Biochemist: The target is methylmalonyl-CoA mutase from Aeromicrobium: MVRQRVVLGSTGDDERASGAARRLRDEGQEIVYVGGHQTPEQLVHAAIAEDAVALLVDADAQALARITELCIELGVAEVLVTPLDVRPGAPRSP

The starting antibody Fv is: VH: QVQLVQSGAEVKKPGASVKVSCKASGYTFTDAIMHWVRQAPGQGLEWMGRIIAKNGNTKYAPRLQDRVTMTRDTSTSTVYMELSSLRSEDTAVYYCARDPSIGGQYFDYWGQGTTVTVSS VL: DVVMTQSPLSLPVTLGQPASISCKSSQSLSLDFLNGRLNWFQQRPGQSPRRLIYEASNRASGVPDRFSGSGSGTDFTLKISRVEAEDVGVYYCMQSLQLPTTFGQGTRLEIK

Co-folded model of the target and the binder:
Amino acid sequence: MVRQRVVLGSTGDDERASGAARRLRDEGQEIVYVGGHQTPEQLVHAAIAEDAVALLVDADAQALARITELCIELGVAEVLVTPLDVRPGAPRSP
Amino acid sequence: QVQLVQSGAEVKKPGASVKVSCKASGYTFTDAIMHWVRQAPGQGLEWMGRIIAKNGNTKYAPRLQDRVTMTRDTSTSTVYMELSSLRSEDTAVYYCARDPSIGGQYFDYWGQGTTVTVSS
Amino acid sequence: DVVMTQSPLSLPVTLGQPASISCKSSQSLSLDFLNGRLNWFQQRPGQSPRRLIYEASNRASGVPDRFSGSGSGTDFTLKISRVEAEDVGVYYCMQSLQLPTTFGQGTRLEIK
């Protein structure tokens, strides 16, 4: 069973998030795209429901801090919370 | 100086329980996650589970979840691991190991180990 | 569970010569925005494990530069450029991407 899922979404509009989801899926990542206008609570519950290893979110620093706090509170501190909109990450290659 | 100091060696009979302590110092106890890893004689390392020091939330290895309980006491900066219904196969050195970053699991510091011997 | 497979399991080395240890995972440990979640530990005889390498290639504080890690995806390598007597022990890789965190079987390094 492969469990390397990444939940991707935005707390605001999803213009950047939808493009990132398409790109990452084209590169073979298992992306669960939840769209825009998500609350921190919705994002964390989605990550729990999907047994995700990471949350990749387009959100400001305040929302990211709340998402991280919720992961700790809900017992999924291992979920990596990563901002989408800080500099688009280039794909990593060996 | 981060230190993890564990309780002393234990000898137990099959069917008993053991509770090992791990006292942390040199960092803010509630900022980190504590893991337990064991090593049977001549064998490799087996992850047992972890506890989030801030709120006490636990996750356990599926093979052990019916027998292991982890707790912590923030006033003494101490984590406890209790393993019940002991079997000879539980003879091992038990280590606590710190994960200083959320989601990281880096195990940057380890306790000195606690030998638990289960014999009839 | 992610299975970690090390080779060789026994590694006799002449002092001063290089050593190389392989670790393979049953699933990729790399993501596009994340270096490989692969760690290397050293356990000297009678001692607790000590972290050598984190995130595949980063040397932990206090670890000599003769130790290096490399690799991505499912294939990772620990190298010792010149083995010293103090390097005797067992070396473990460990994935830190998901729970349960899992270790390789260990590679015993001995001086021949």

Structural biologist: Every structure and change in binding we discuss is predicted rather than measured.

Biochemist: Numbering each chain sequentially, would swapping the starting design for the HC p.Ile52Asn variant improve our hit?

Structural biologist: No, a large predicted setback. HC Ile52, in CDR-H2, rests against target Ala77. The variant cannot be placed reliably, but a polar amide probably suits that methyl group poorly. The starting design remains the parent, our best so far.

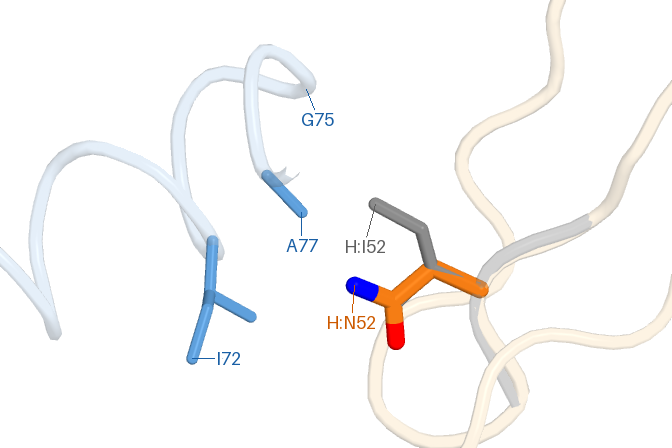
HC p.Ile52Asn overlaid on the parent's pose, with the old side chain gray, the new orange, and target Ile72, Gly75 and Ala77 blue. Here and below, any dashes link polar atoms that lie close in one sampled model; the description keeps to bonds found in a majority of the models.

Biochemist: Good or bad for binding: LC p.Phe33Asn with LC p.Gln98Trp?

Structural biologist: Bad, by prediction. LC Phe33 lies against target Val6, Ala54, Leu56 and Thr82, while LC Gln98 grazes target Gln4 and Val53. Losing hydrophobic cover may hurt, but with two mutations and no dependable pose, the cause stays open.

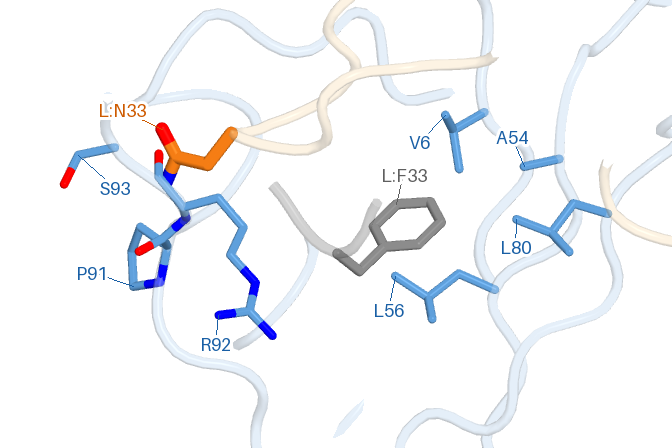
LC p.Phe33Asn overlaid on the parent's pose, near target Val6, Ala54 and Leu56.

Biochemist: Would HC p.Arg50Val with HC p.Lys54Leu bind more weakly than the parent, or more strongly?

Structural biologist: Far more weakly, the prediction says. HC Arg50 makes a salt bridge with target Glu78 and a hydrogen bond to the target's Gly75 backbone; HC Lys54 only brushes target Ile72. The new pose is uncertain, but valine's side chain can make neither bond, so I suspect that mutation.

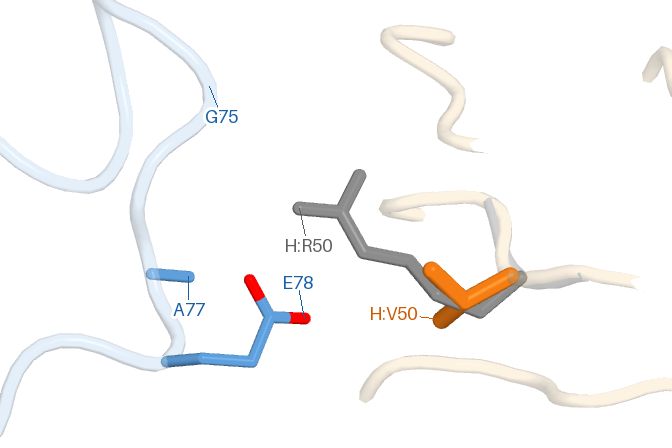
HC p.Arg50Val overlaid on the parent's pose, near target Gly75, Ala77 and Glu78.

Biochemist: Would adopting HC p.Ile33Tyr with LC p.Phe33His improve our hit?

Structural biologist: No, a large computed setback, with no trustworthy pose. HC Ile33 just reaches target Ala77 and Glu78, where tyrosine might crowd. LC His33 is more polar than the phenylalanine covering the target's hydrophobic strands. Either could be responsible.

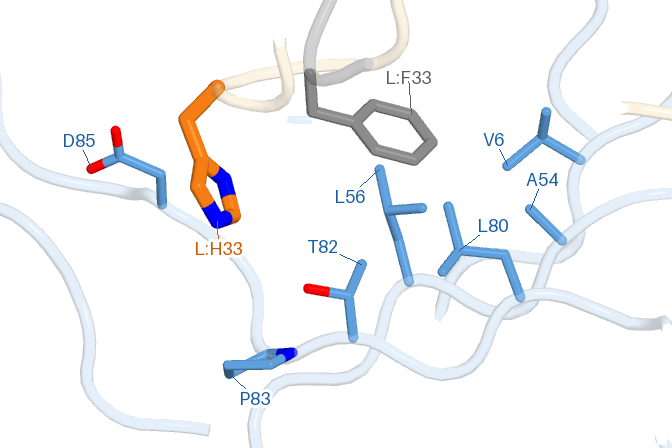
LC p.Phe33His with target Val6, Ala54, Leu56 and Thr82.

Biochemist: Good or bad: LC p.Ser28Gln with LC p.Asp32Pro?

Structural biologist: Good, as modelled, and this becomes the parent. LC position 28 trades a backbone hydrogen bond to target Gln4 for packing against target Met1 and Arg3. LC Asp32 sat against target Leu24, near the negative Glu27; proline keeps the Leu24 contact, adds target Gln29 and plausibly relieves repulsion.

The pose also moves. HC Lys59 pairs with target Glu78 and LC Gln98 hydrogen-bonds to target Gln4, while LC Phe33 leaves target Val6. Neither mutation can take sole credit.

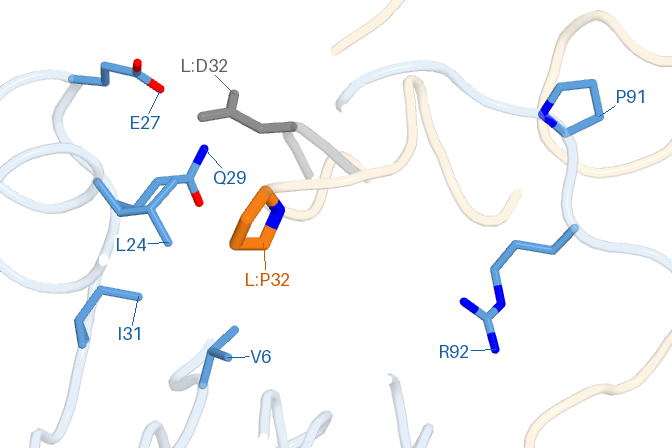
LC p.Asp32Pro with target Leu24, Glu27 and Gln29.

Biochemist: Would HC p.Asn57Ser make binding weaker or stronger?

Structural biologist: Probably neither; the predictions are roughly equal, so the parent stays. Both small polar side chains merely skim target Gly75, apparently leaving little to lose or gain.

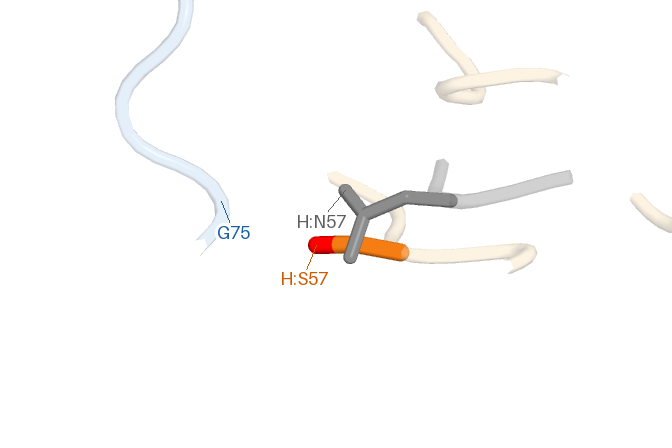
HC p.Asn57Ser beside target Gly75.

Biochemist: Would swapping the parent for HC p.Ile102Pro improve our hit?

Structural biologist: Yes, a predicted improvement, and we carry it forward. Both residues nestle against target Thr68, Ile72 and Ala77, so contacts don't explain it. Proline restricts the backbone and may hold CDR-H3 in a suitable shape.

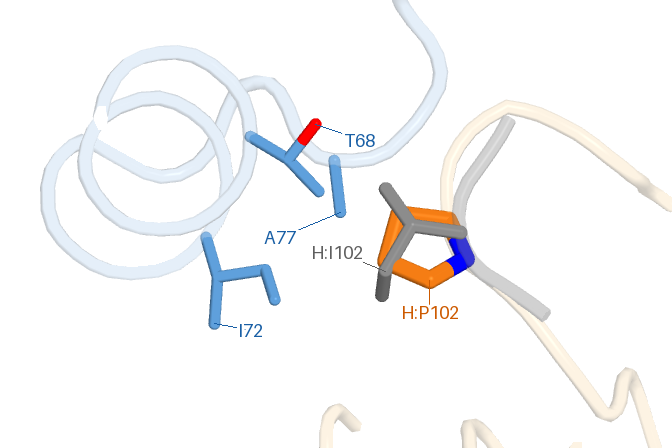
HC p.Ile102Pro with target Thr68, Ile72 and Ala77.

Biochemist: Good or bad for binding: LC p.Leu34Pro with LC p.Leu97Asp?

Structural biologist: Very bad, by prediction. LC Leu97 contacts target Gln4 and Val53; aspartate hydrogen-bonds to Gln4 but loses Val53, and a charge probably suits that greasy spot poorly. LC position 34 exchanges a faint touch on target Leu80 for one on Pro88. Its loop, CDR-L1, also loses contacts with target Arg3, Gln4 and Leu24.

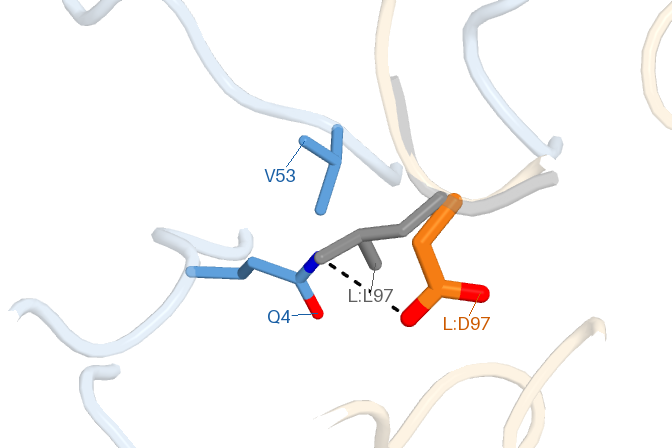
LC p.Leu97Asp with target Gln4 and Val53.

Biochemist: Weaker or stronger with HC p.Arg50Val, LC p.Ser30Thr and LC p.Phe33Leu?

Structural biologist: Much weaker is the expectation. HC Val50 forfeits the salt bridge to target Glu78, and LC Thr30 loses serine's light touch on target Arg3 and Gln29. LC Leu33 keeps target Leu56 and adds Leu24 as the antibody repositions. The missing arginine is again a suspect, though not isolated.

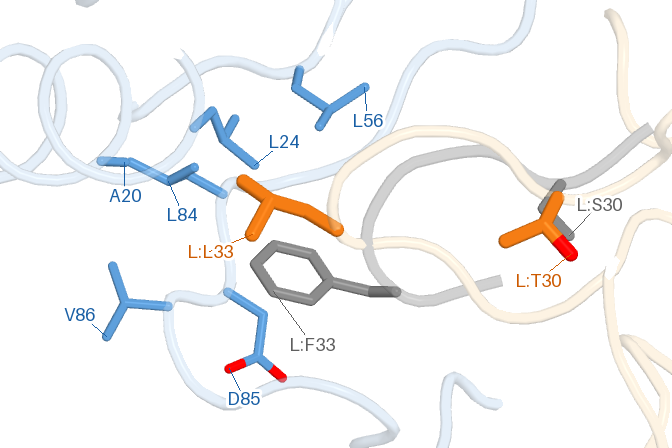
LC p.Phe33Leu and LC p.Ser30Thr with target Ala20, Leu24 and Leu56.

Biochemist: Would HC p.Asn57Arg, HC p.Gln105Met and LC p.Phe33Gly together improve our hit?

Structural biologist: Yes, a computed improvement, giving a new parent. Where asparagine hardly reached, HC Arg57 lies along target Glu73 and Leu74 and hydrogen-bonds to the Glu73 backbone. HC Met105 settles against target Glu78, which glutamine only grazed.

These gains may outweigh the losses: LC Gly33 gives up target Leu56, and HC Lys59 loses its salt bridge. So the LC Phe33 ring is dispensable, at least in this setting.

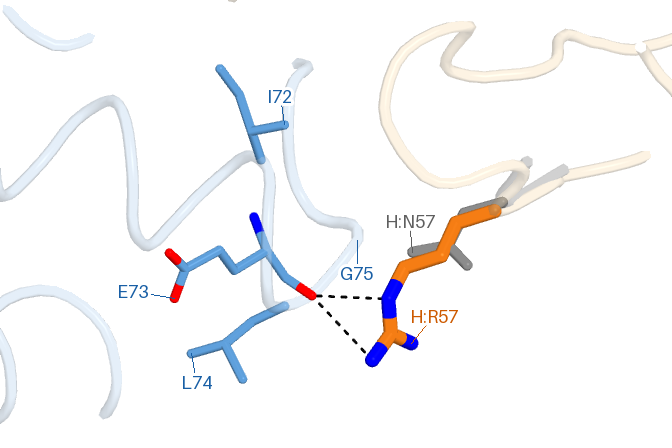
HC p.Asn57Arg with target Ile72, Glu73, Leu74 and Gly75.

Biochemist: Good or bad: HC p.Asn55Arg, LC p.Ser30Leu and LC p.Gln98Val?

Structural biologist: Very bad, as modelled. Two hydrogen bonds disappear: HC Asn55 to the target's Ile72 backbone, and LC Gln98 to target Gln4. HC Arg55 scarcely meets target Glu73, LC Val98 offers Gln4 only packing, and LC position 30 stays peripheral. Extra packing around target Gly75 and Ala77 apparently cannot compensate.

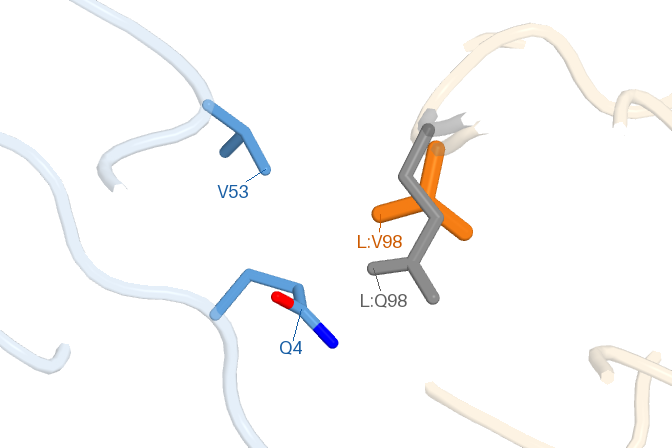
LC p.Gln98Val with target Gln4 and Val53.

Biochemist: Would HC p.Gly103Tyr with LC p.Pro32Leu bind more weakly or more strongly?

Structural biologist: Far more weakly, by prediction. HC Tyr103 reaches target Leu80 but loses glycine's backbone hydrogen bond with target Ala77. LC Leu32 keeps target Leu56, trading Leu24 and Gln29 for Val6 and a hydrogen bond to Arg92. The binding pose changes, perhaps because the larger residues reshape their loops.

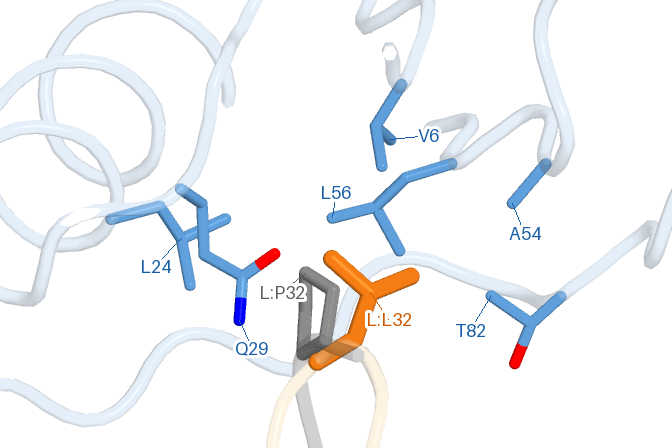
LC p.Pro32Leu with target Val6, Leu24, Gln29 and Leu56.

Biochemist: Would switching to HC p.Arg57Phe, LC p.Gln28Ser and LC p.Pro32Leu improve our hit?

Structural biologist: No, a predicted setback. HC Phe57 leans on target Leu74 and Gly75, but its ring cannot replace arginine's hydrogen bond. LC Ser28 regains target Gln4 while giving up Arg3, and LC Leu32 again leaves target Leu24 and Gln29 for Val6. Any of these could contribute.

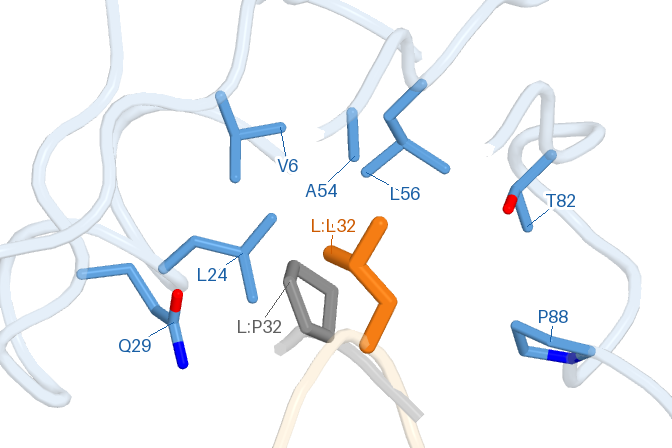
LC p.Pro32Leu with target Val6, Leu24, Gln29, Leu56 and Pro88.

Biochemist: Good or bad for binding: HC p.Arg50Gln with HC p.Gly103Asp?

Structural biologist: Very bad, as computed. HC Gln50 loses arginine's bonds to target Gly75 and Glu78, and HC Asp103 loses the backbone bond to target Ala77. The aspartate does meet target Leu80 and pair with Arg92, and HC Lys59 pairs with target Glu78 again. New salt bridges seem a poor substitute for the original arrangement.

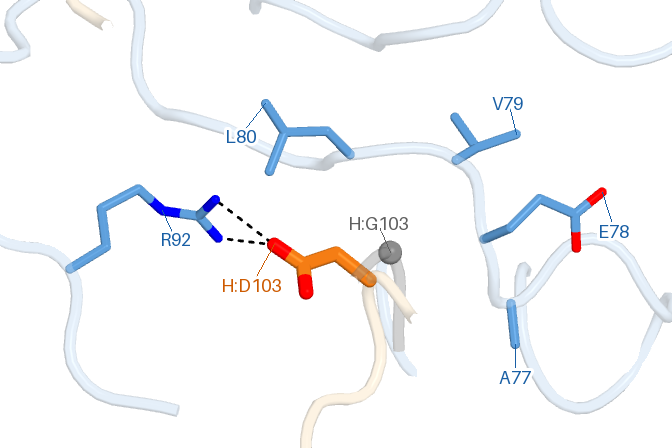
HC p.Gly103Asp with target Ala77, Glu78, Leu80 and Arg92.

Biochemist: Weaker or stronger with LC p.Pro32Arg alone?

Structural biologist: Weaker, the prediction suggests. Arginine keeps target Leu24, loses Gln29 and Leu56, and brings its positive charge near target Arg23. LC Gln28 also slips off target Arg3. Repulsion and poorer fit are both plausible causes.

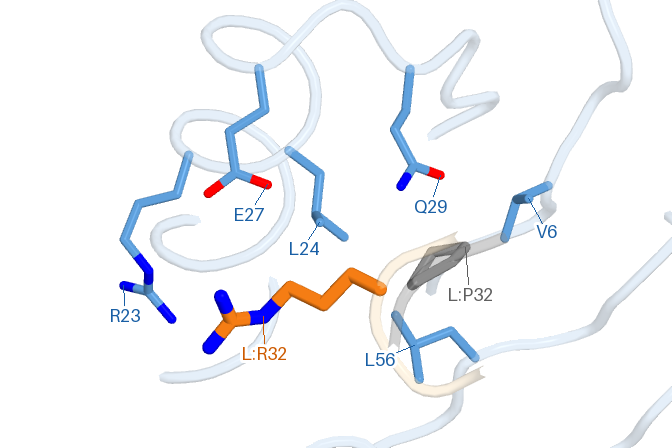
LC p.Pro32Arg with target Arg23, Leu24, Gln29 and Leu56.

Biochemist: Would swapping the parent for HC p.Ile33Thr with HC p.Met105Tyr improve our hit?

Structural biologist: Yes, a modelled improvement, and both are kept. HC position 105 moves from target Glu78 to Leu80, a reasonable partner for an aromatic ring. HC Thr33, like isoleucine, only skirts target Ala77 and Glu78. HC Ile52 and HC Arg57 close onto target Gly75, although HC Asp99 now approaches the like-charged target Glu78. Better packing may explain the gain, but the mutations aren't separated.

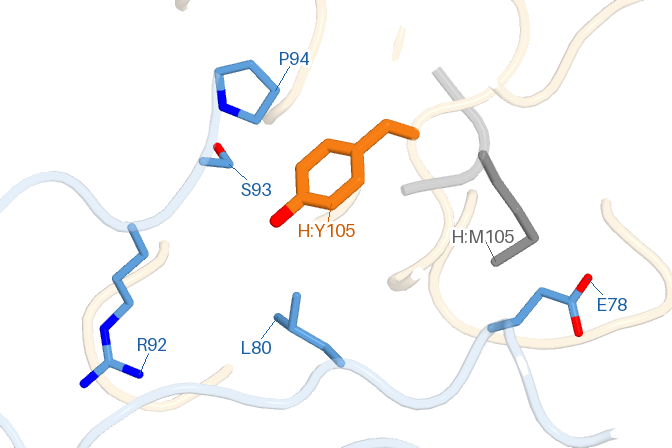
HC p.Met105Tyr with target Glu78, Leu80 and Arg92.

Biochemist: Which design is best overall?

Structural biologist: That variant, predicted to bind far better than the start. It carries HC p.Ile33Thr, p.Asn57Arg, p.Ile102Pro and p.Gln105Tyr, with LC p.Ser28Gln, p.Asp32Pro and p.Phe33Gly.

Its sequence is: VH: QVQLVQSGAEVKKPGASVKVSCKASGYTFTDATMHWVRQAPGQGLEWMGRIIAKNGRTKYAPRLQDRVTMTRDTSTSTVYMELSSLRSEDTAVYYCARDPSPGGYYFDYWGQGTTVTVSS VL: DVVMTQSPLSLPVTLGQPASISCKSSQQLSLPGLNGRLNWFQQRPGQSPRRLIYEASNRASGVPDRFSGSGSGTDFTLKISRVEAEDVGVYYCMQSLQLPTTFGQGTRLEIK

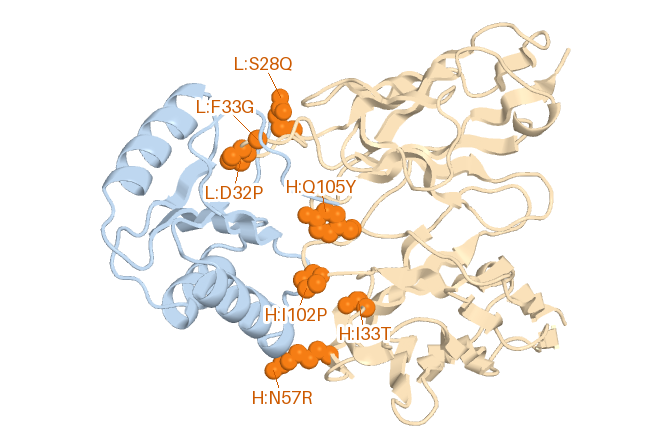
The final complex, with the target pale blue, the binder pale orange and side chains that differ from the start as orange spheres.

Biochemist: What does this target want from a binder?

Structural biologist: The predictions favor hydrogen bonds to the target's backbone from Ile72 to Ala77, where a helix runs into a loop. HC Arg50, Asn55, Arg57 and Gly103 supply them, with HC Arg50 also pairing with target Glu78. Around them, the preference is for hydrophobic HC Ile52, rigid HC Pro102 and aromatic HC Tyr105.

At the target's N-terminus, they favor polar LC Gln27, Gln28 and Gln98. LC Leu97 covers target Val53, and compact, uncharged LC Pro32 fits against target Leu24, Gln29 and Leu56.

They disfavor removing HC Arg50, enlarging HC Gly103, making HC position 52 polar, or putting charge at LC position 32 or 97. Single mutations support HC Ile52, HC Pro102 and LC Pro32; the other preferences are inferred from combined mutations and modelled contacts.